Researcher: The target is YhbY, an RNA-binding protein involved in ribosome assembly, from Eubacteriales. Its site comprises a helical stretch, a neighbouring strand and nearby loops.

Target sequence: MITTKQRAYLRGLGNALDPVAQIGKEGLTENALTGINLLLEARELVKIKVLKNCDEDTKTLANEIAARLGADIVQVIGYICILYKKSTRKDFKHIQLP

Starting nanobody sequence: QVQLVESGGGSVQAGGSLRLSCAASGNISSDDVMGWFRQAPGKEREGVAALYVRNNLKYYADSVKGRFTVSLDNAKNTVYLQMNSLKPEDTALYYCAAWSIDRVTVRFPKFSPDYWGQGTQVTVSA

Here is the predicted structure of the unmutated complex.
Amino acid sequence: MITTKQRAYLRGLGNALDPVAQIGKEGLTENALTGINLLLEARELVKIKVLKNCDEDTKTLANEIAARLGADIVQVIGYICILYKKSTRKDFKHIQLP
Amino acid sequence: QVQLVESGGGSVQAGGSLRLSCAASGNISSDDVMGWFRQAPGKEREGVAALYVRNNLKYYADSVKGRFTVSLDNAKNTVYLQMNSLKPEDTALYYCAAWSIDRVTVRFPKFSPDYWGQGTQVTVSA
């Protein structure tokens, strides 16, 4: 679990990101969850957009994704959530946390 | 460069099973995703299944979930597609493909994989 200082650092990095995943009408399907897991492995820090046609609350979805993937919630604002998970990739240039 | 060679295609009656193999002739990176696409006559090529080499994380198209299984034998540099409960709708030319995890999106990427096999035909008769 990341610290408050680490979360603030990651939030600063995350503000500049474009969303790379969307969750829509069908909600958090297994395919969506697996796709987000692969994105976290590739990038460590991902921004997800929850579309208005999704019936689930964005904060609730973020908590579910984080719990199921072992990821940390960096930020939830409106329909946007940012998640972090340290990649297992060998020789990967990890995000350096304070 | 990686070359991919598919085998194991053939004809089978509905309800039957086939196992496709994809042998890679180069070094597969732990950061690679390997998978299977298919193209039926008159249809667009579609993703079927994929596997992330490093941690064996698997992805399946909804149309095959529960029936198909993708797997990797690292010692043989070979990816398999076990196809069970086959339906006539599964009839297609099946391609093995490989690409870097950096190109992954929530859906199968619209970009072409970095490497493609020549394809192996699967025909499922009613």
């Amino acid at each position: 679990m990341i610290t408050t200082k680490q979360r603030a650092y990651l939030r600063g990095l995350g503000n500049a990101l474009d969303p790379v995943a969307q969750i829509g009408k069908e909600g958090l399907t297994e395919n969506a969850l697996t796709g987000i897991n692969l994105l976290l492995e590739a990038r460590e820090l991902v921004k997800i957009k929850v579309l208005k046609n999704c019936d689930e609350d964005t904060k609730t979805l973020a908590n579910e994704i984080a719990a199921r993937l072992g990821a940390d919630i960096v930020q939830v604002i409106g329909y946007i959530c940012i998640l972090y998970k340290k990649s297992t990739r060998k020789d990967f240039k990890h995000i350096q946390l304070p | 460069q990686v070359q991919l060679v598919e085998s194991g295609g053939g004809s089978v009656q509905a309800g039957g099973s086939l196992r496709l193999s994809c042998a890679a002739s180069g070094n597969i990176s732990s950061d690679d995703v390997m998978g299977w696409f298919r193209q039926a006559p008159g249809k667009e090529r579609e993703g079927v299944a994929a596997l992330y080499v490093r941690n064996n994380l698997k992805y399946y198209a909804d149309s095959v979930k529960g029936r198909f299984t993708v797997s990797l034998d690292n010692a043989k540099n070979t990816v398999y597609l076990q196809m069970n409960s086959l339906k006539p709708e599964d009839t297609a030319l099946y391609y093995c493909a490989a690409w870097s995890i950096d190109r992954v999106t929530v859906r199968f990427p619209k970009f072409s994989p970095d490497y493609w096999g020549q394809g192996t035909q699967v025909t499922v008769s009613a």

How do they meet?

Modeller: Every structure and binding effect here is computed, not measured. Numbering runs sequentially along each chain, without an antibody scheme. The binder's CDR2 loop lies along target Asn31 to Glu41, its CDR3 reaches target Ala21 on the strand, and all three CDRs meet target Arg89 in a loop.

Researcher: What does the first trial, V33I+V106F, do?

Modeller: Predicted affinity rises sharply, and this becomes the working design. In CDR3, Val106 touched only target Ala21, whereas Phe106 also reaches Gln22, Ala32, Gly35, Ile36 and Leu39. The ring appears to fill a largely hydrophobic pocket between strand and helix. CDR1 position 33 makes no steady contact either way, so Phe106 is the likelier cause, though the substitutions are not separated.

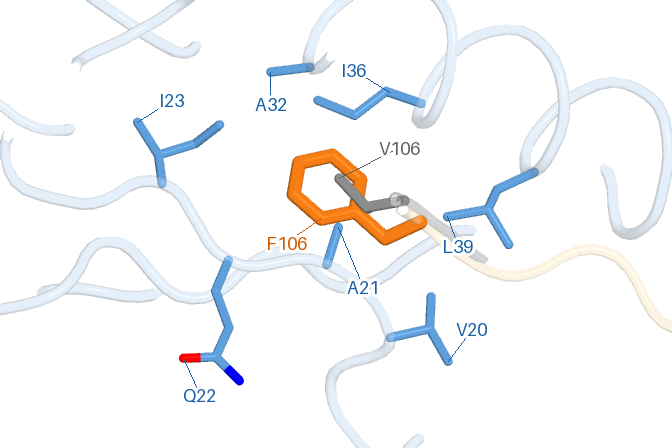
V106F beside target Ala21, Ile36 and Leu39, with the old side chain gray, the new one orange and target residues blue. In every panel, a dashed line is a polar contact in that particular model; the text follows the consensus of the predictions, so the two can differ.

Researcher: And F106G+P109L?

Modeller: Predicted affinity falls steeply. Without a side chain, binder Gly106 gives up the pocket and only grazes target Val20. The binder shifts, and its Tyr52 loses a hydrogen bond to target Glu41. CDR3 position 109 has no steady contact before or after, which points to the missing ring.

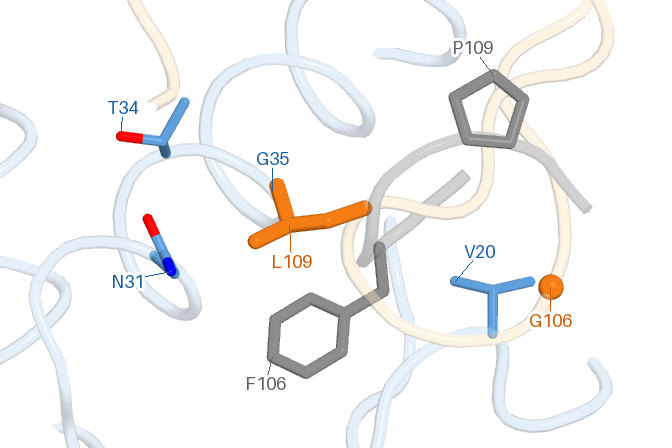
F106G+P109L near target Val20, Asn31 and Gly35, with the old binder laid onto the new pose.

Researcher: What about D31G+R54W?

Modeller: There is a large fall in predicted affinity. Asp31 in CDR1 formed a salt bridge with target Arg89, and Arg54 in CDR2 rested against target Thr88 and Arg89. Glycine removes the charge, and tryptophan puts a rigid bulk in place of a flexible chain. Either could matter, but the variant cannot be placed reliably, so its contacts are unknown.

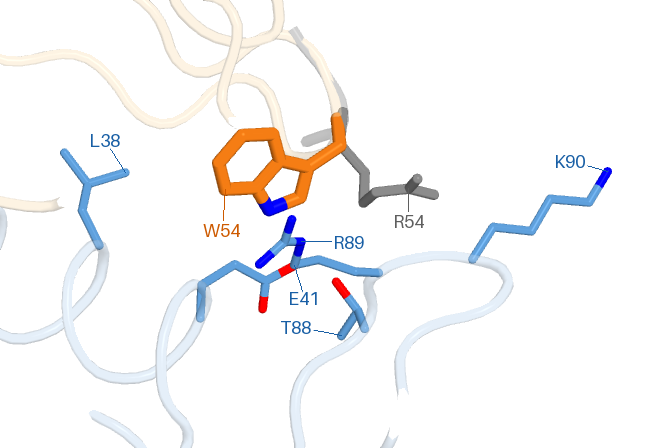
R54W laid onto the earlier pose, near target Thr88, Arg89 and Lys90.

Researcher: How does R54D+I101Y fare?

Modeller: Its predicted affinity falls far below the working design's, with no dependable pose. Aspartate reverses the charge of binder Arg54 and shortens its reach toward the target loop. Ile101 in CDR3 sat against target Glu41 and Arg89, where a tyrosine ring may be too large.

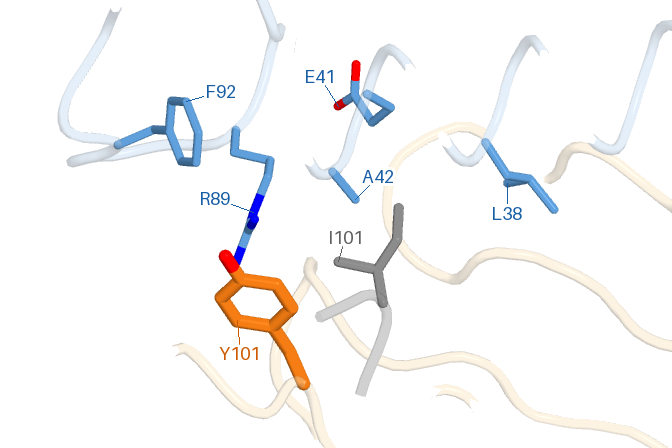
I101Y laid onto the earlier pose, near target Glu41, Ala42 and Arg89.

Researcher: What happens with I101S+D102Q?

Modeller: Predicted affinity falls heavily, and the binder's placement becomes uncertain. Both original CDR3 residues engaged target Arg89, Ile101 by packing and Asp102 through a salt bridge. Serine offers little nonpolar surface and glutamine has no charge, so the pair plausibly loosens the hold on that arginine.

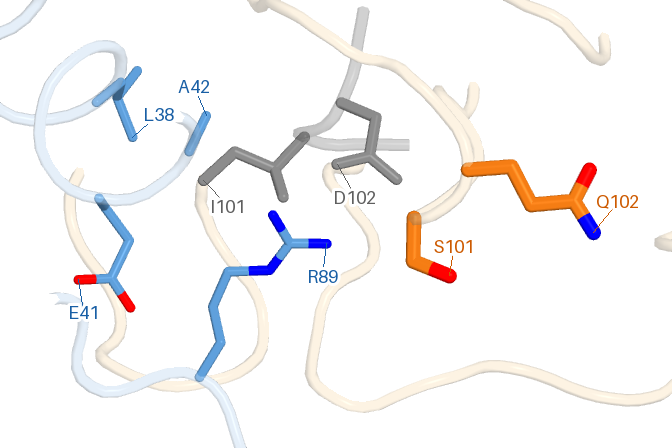
I101S+D102Q laid onto the earlier pose, near target Glu41 and Arg89.

Researcher: And Y52L+R54H, both in CDR2?

Modeller: They bring a steep fall in predicted affinity. Binder Leu52 still touches target Leu38 and Glu41 but cannot make tyrosine's hydrogen bond to Glu41. Binder His54 keeps the contacts with target Thr88 and Arg89 and adds a hydrogen bond to Thr88, while binder Val104 gains a backbone hydrogen bond to target Arg43. These contacts do not readily explain so large a loss.

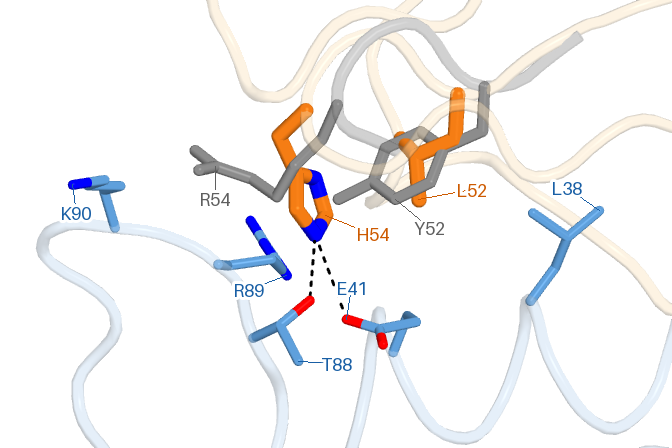
Y52L+R54H beside target Leu38, Glu41, Thr88 and Arg89.

Researcher: What does R54H+L57F give?

Modeller: Predicted affinity again falls a long way. Binder His54 hydrogen-bonds to target Thr88, including its backbone. However, CDR2's Leu57 lay against target Thr34, Asn37 and Leu38, and Phe57 only brushes the first two. Binder Tyr52 also loses its hydrogen bond. The ring may fit the helix less well than leucine, though His54, common to both trials, could also be responsible.

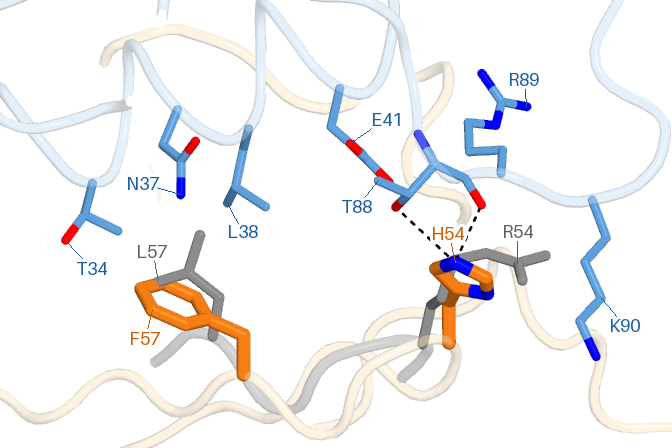
R54H+L57F beside target Thr34, Asn37, Leu38 and Thr88.

Researcher: How about D31R+I101M?

Modeller: Predicted affinity falls sharply, and no reliable pose emerges. Binder position 31 trades a charge that paired with target Arg89 for one likely to repel it. At binder position 101, flexible methionine may not reproduce branched isoleucine's fit against target Glu41 and Arg89.

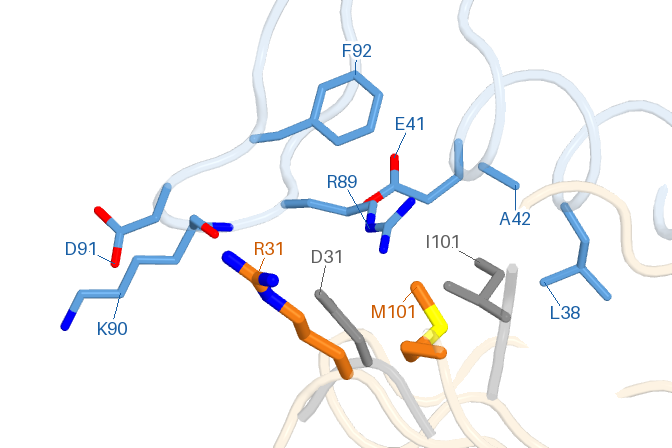
D31R+I101M laid onto the earlier pose, near target Glu41, Arg89 and Lys90.

Researcher: What comes of Y52H+T105I?

Modeller: A large fall in predicted affinity, with the new contacts unresolved. Binder Tyr52 covered target Leu38 and Glu41, which histidine's smaller, more polar ring may do poorly. Thr105 in CDR3 only skimmed target Leu39, but an effect of isoleucine there cannot be excluded.

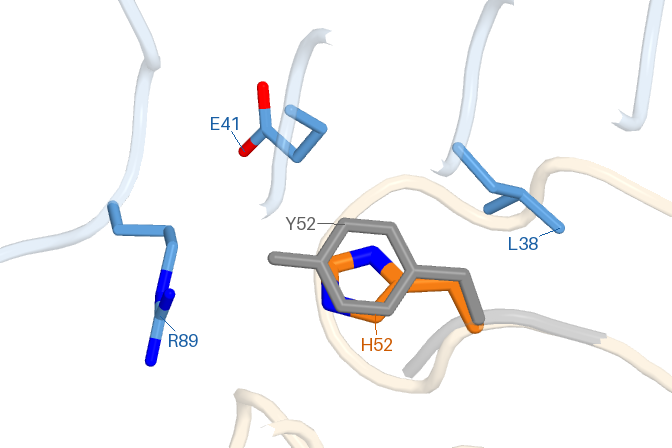
Y52H laid onto the earlier pose, near target Leu38, Glu41 and Arg89.

Researcher: And F108I+P109L, in CDR3?

Modeller: Predicted affinity rises, and both substitutions join the working design. Binder Phe108 had no steady contact, whereas Ile108 meets target Leu38, a suitable aliphatic partner on the helix. Position 109 still has no steady contact, though replacing proline could let the loop settle differently. Either may contribute. P109L also accompanied F106G, strengthening the suspicion that glycine caused that loss.

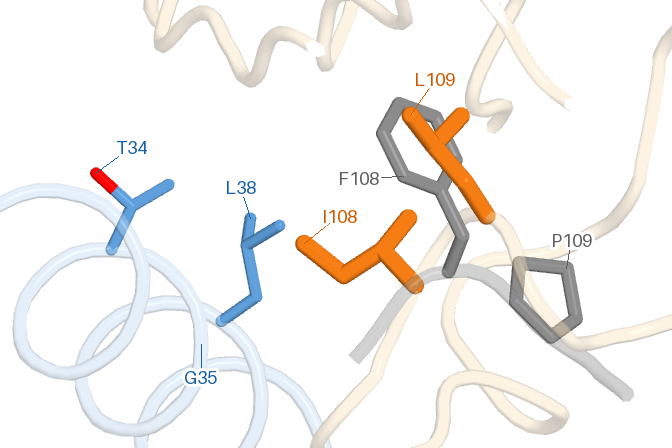
F108I+P109L near target Thr34, Gly35 and Leu38.

Researcher: From there, what does R54E+F106T do?

Modeller: Predicted affinity falls steeply, leaving no trustworthy pose. Threonine at binder position 106 is small and polar, probably unable to span the pocket from target Ala21 to Leu39 as phenylalanine did. Glutamate at binder position 54 simultaneously reverses the charge beside target Thr88 and Arg89.

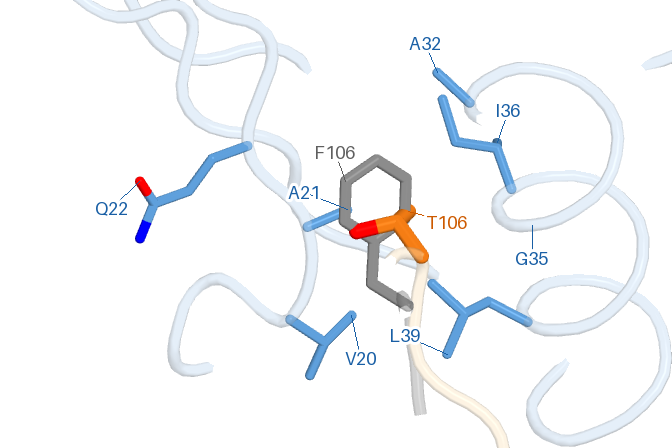
F106T with target Ala21, Gln22, Ile36 and Leu39.

Researcher: What about Y52K+L57V?

Modeller: This pair makes predicted affinity fall greatly, and the binder cannot be positioned with confidence. Its Tyr52 and Leu57 both leaned on target Leu38. Lysine could in principle pair with target Glu41 but lacks an aromatic face, and valine is shorter than leucine, so packing along the helix probably suffers.

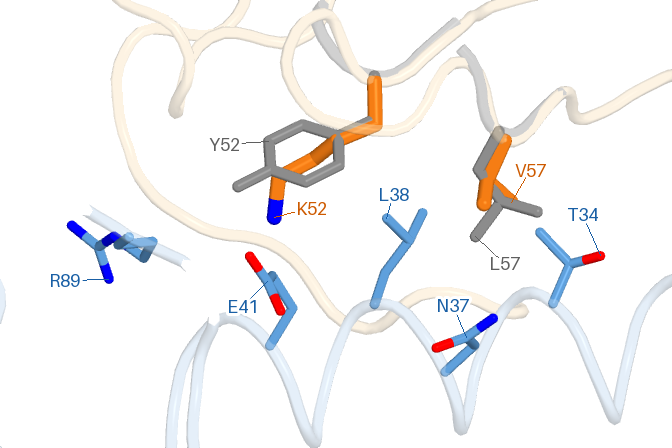
Y52K+L57V laid onto the earlier pose, near target Asn37, Leu38 and Glu41.

Researcher: And Y59S+V104F?

Modeller: The fall in predicted affinity is large, and the pose is uncertain. Tyr59 in CDR2 rested on target Asn31 and Thr34, which serine may not reach. Val104 in CDR3 nestled against target Leu38 and Leu39, with a backbone hydrogen bond to Arg43. Phenylalanine might crowd that spot.

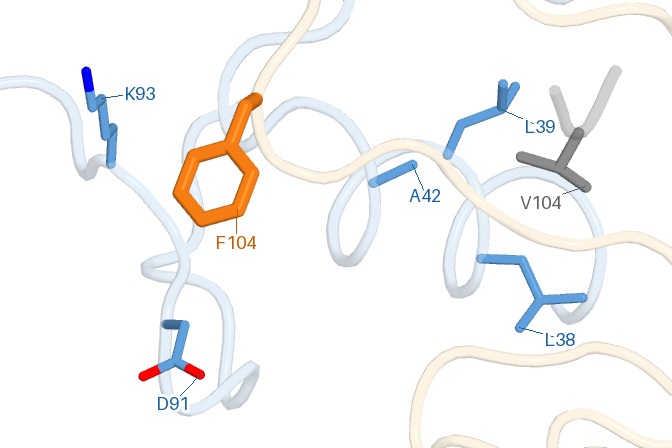
V104F laid onto the earlier pose, near target Leu38, Leu39 and Ala42.

Researcher: How does Y52F+I101L turn out?

Modeller: Conservative as they look, predicted affinity falls sharply, with no convincing pose. Binder Phe52 lacks the hydroxyl that bonded to target Glu41. Leucine moves the branch point of binder Ile101, which touched target Glu41, Ala42 and Arg89. The loss could reflect the hydroxyl, the shape at 101, or both.

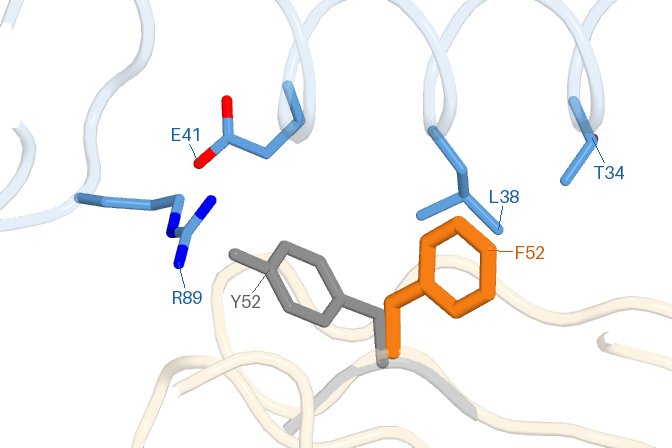
Y52F laid onto the earlier pose, near target Leu38 and Glu41.

Researcher: What follows from L57P+Y59H?

Modeller: Predicted affinity falls heavily. CDR2 slides along the helix: binder position 57 moves from target Thr34, Asn37 and Leu38 to Glu41 and Ala42, and position 59 from Asn31 and Thr34 to Thr34 and Leu38. Binder Ile33 picks up target Leu38, but binder Tyr52 loses its hydrogen bond and Ile101 leaves target Glu41 and Ala42. Proline's constrained backbone may help drive the shift.

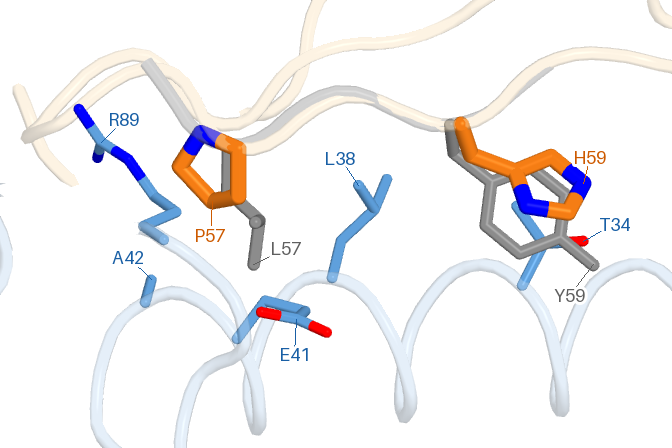
L57P+Y59H near target Thr34, Leu38 and Glu41, with the old binder laid onto the new pose.

Researcher: And V53I+F111V?

Modeller: Here predicted affinity rises, and the working design takes both. Neither binder position 53 in CDR2 nor 111 in CDR3 steadily touches the target, before or after, so contacts do not explain the gain; an effect on loop shape is possible. Binder Ile101 even loses target Ala42, and binder Tyr52 loses its hydrogen bond to Glu41, suggesting that bond is dispensable here.

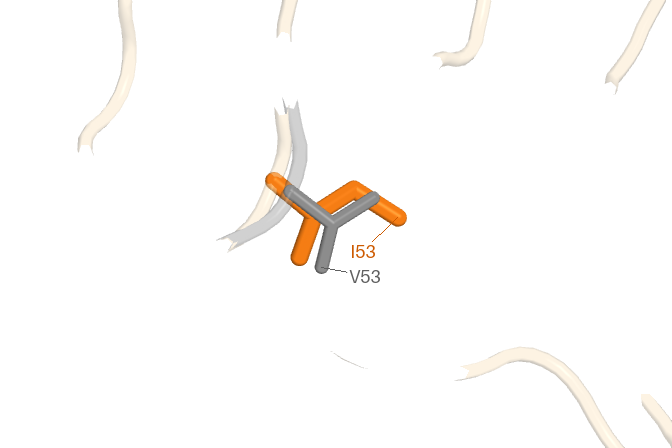
V53I, with no target residue close enough to be drawn.

Researcher: What does D102N+F106I do?

Modeller: Predicted affinity falls far. Neutral Asn102 in the binder loses the salt bridge to target Arg89, and Ile106 keeps none of phenylalanine's pocket contacts. The pose shifts, and binder Ile108 loses contact with target Gly35. Hydrophobicity alone may be insufficient at 106, although the lost charge confounds that reading.

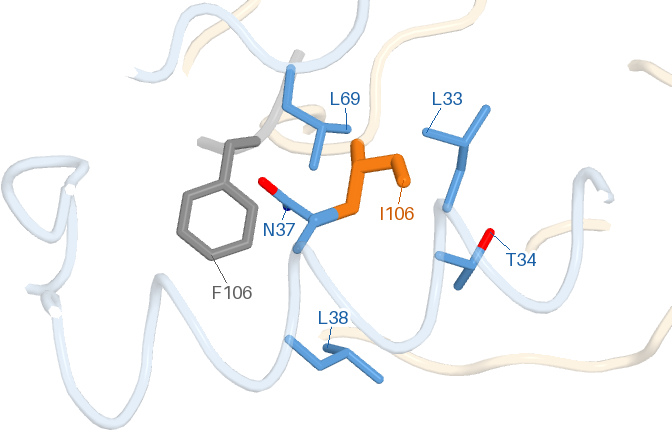
F106I near target Thr34, Asn37 and Leu38, with the old binder laid onto the new pose.

Researcher: Which design is best overall?

Modeller: The one carrying V33I+V53I+V106F+F108I+P109L+F111V. Its predicted affinity is far above the start's, and its interface is modelled with confidence.

Final sequence: QVQLVESGGGSVQAGGSLRLSCAASGNISSDDIMGWFRQAPGKEREGVAALYIRNNLKYYADSVKGRFTVSLDNAKNTVYLQMNSLKPEDTALYYCAAWSIDRVTFRILKVSPDYWGQGTQVTVSA

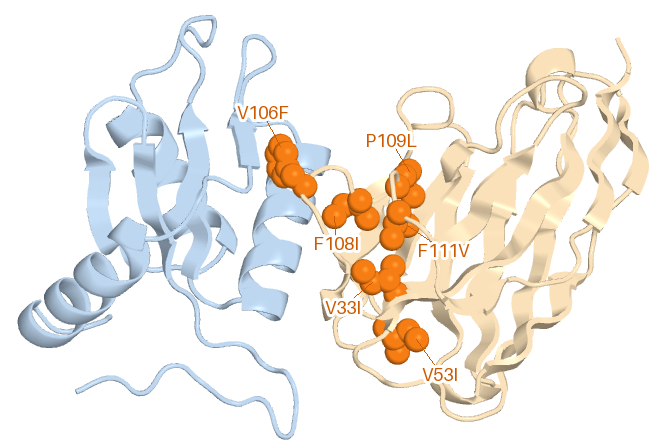
The final complex, with the target pale blue, the binder pale orange and side chains that differ from the start as orange spheres.

Researcher: What does this target want from a binder?

Modeller: Substitutions come in pairs throughout, so individual preferences are inferences. The predictions favor a large aromatic residue, phenylalanine, at binder position 106, between the target's strand and helix. Around target Leu38, they favor the binder's aliphatic Leu57, Val104 and Ile108 alongside Tyr52, with binder Tyr59 and the backbone of Tyr60 meeting target Asn31. At target Arg89, they favor two binder acids, Asp31 and Asp102, with packing from Arg54 and Ile101.

They disfavor shrinking residue 106, neutralizing or reversing those acids, and reshaping binder positions 52, 54, 57, 59, 101 or 104 in the ways tried, even when hydrogen bonds are gained. Predicted gains come instead from pairs of loop positions that previously touched the target little or not at all.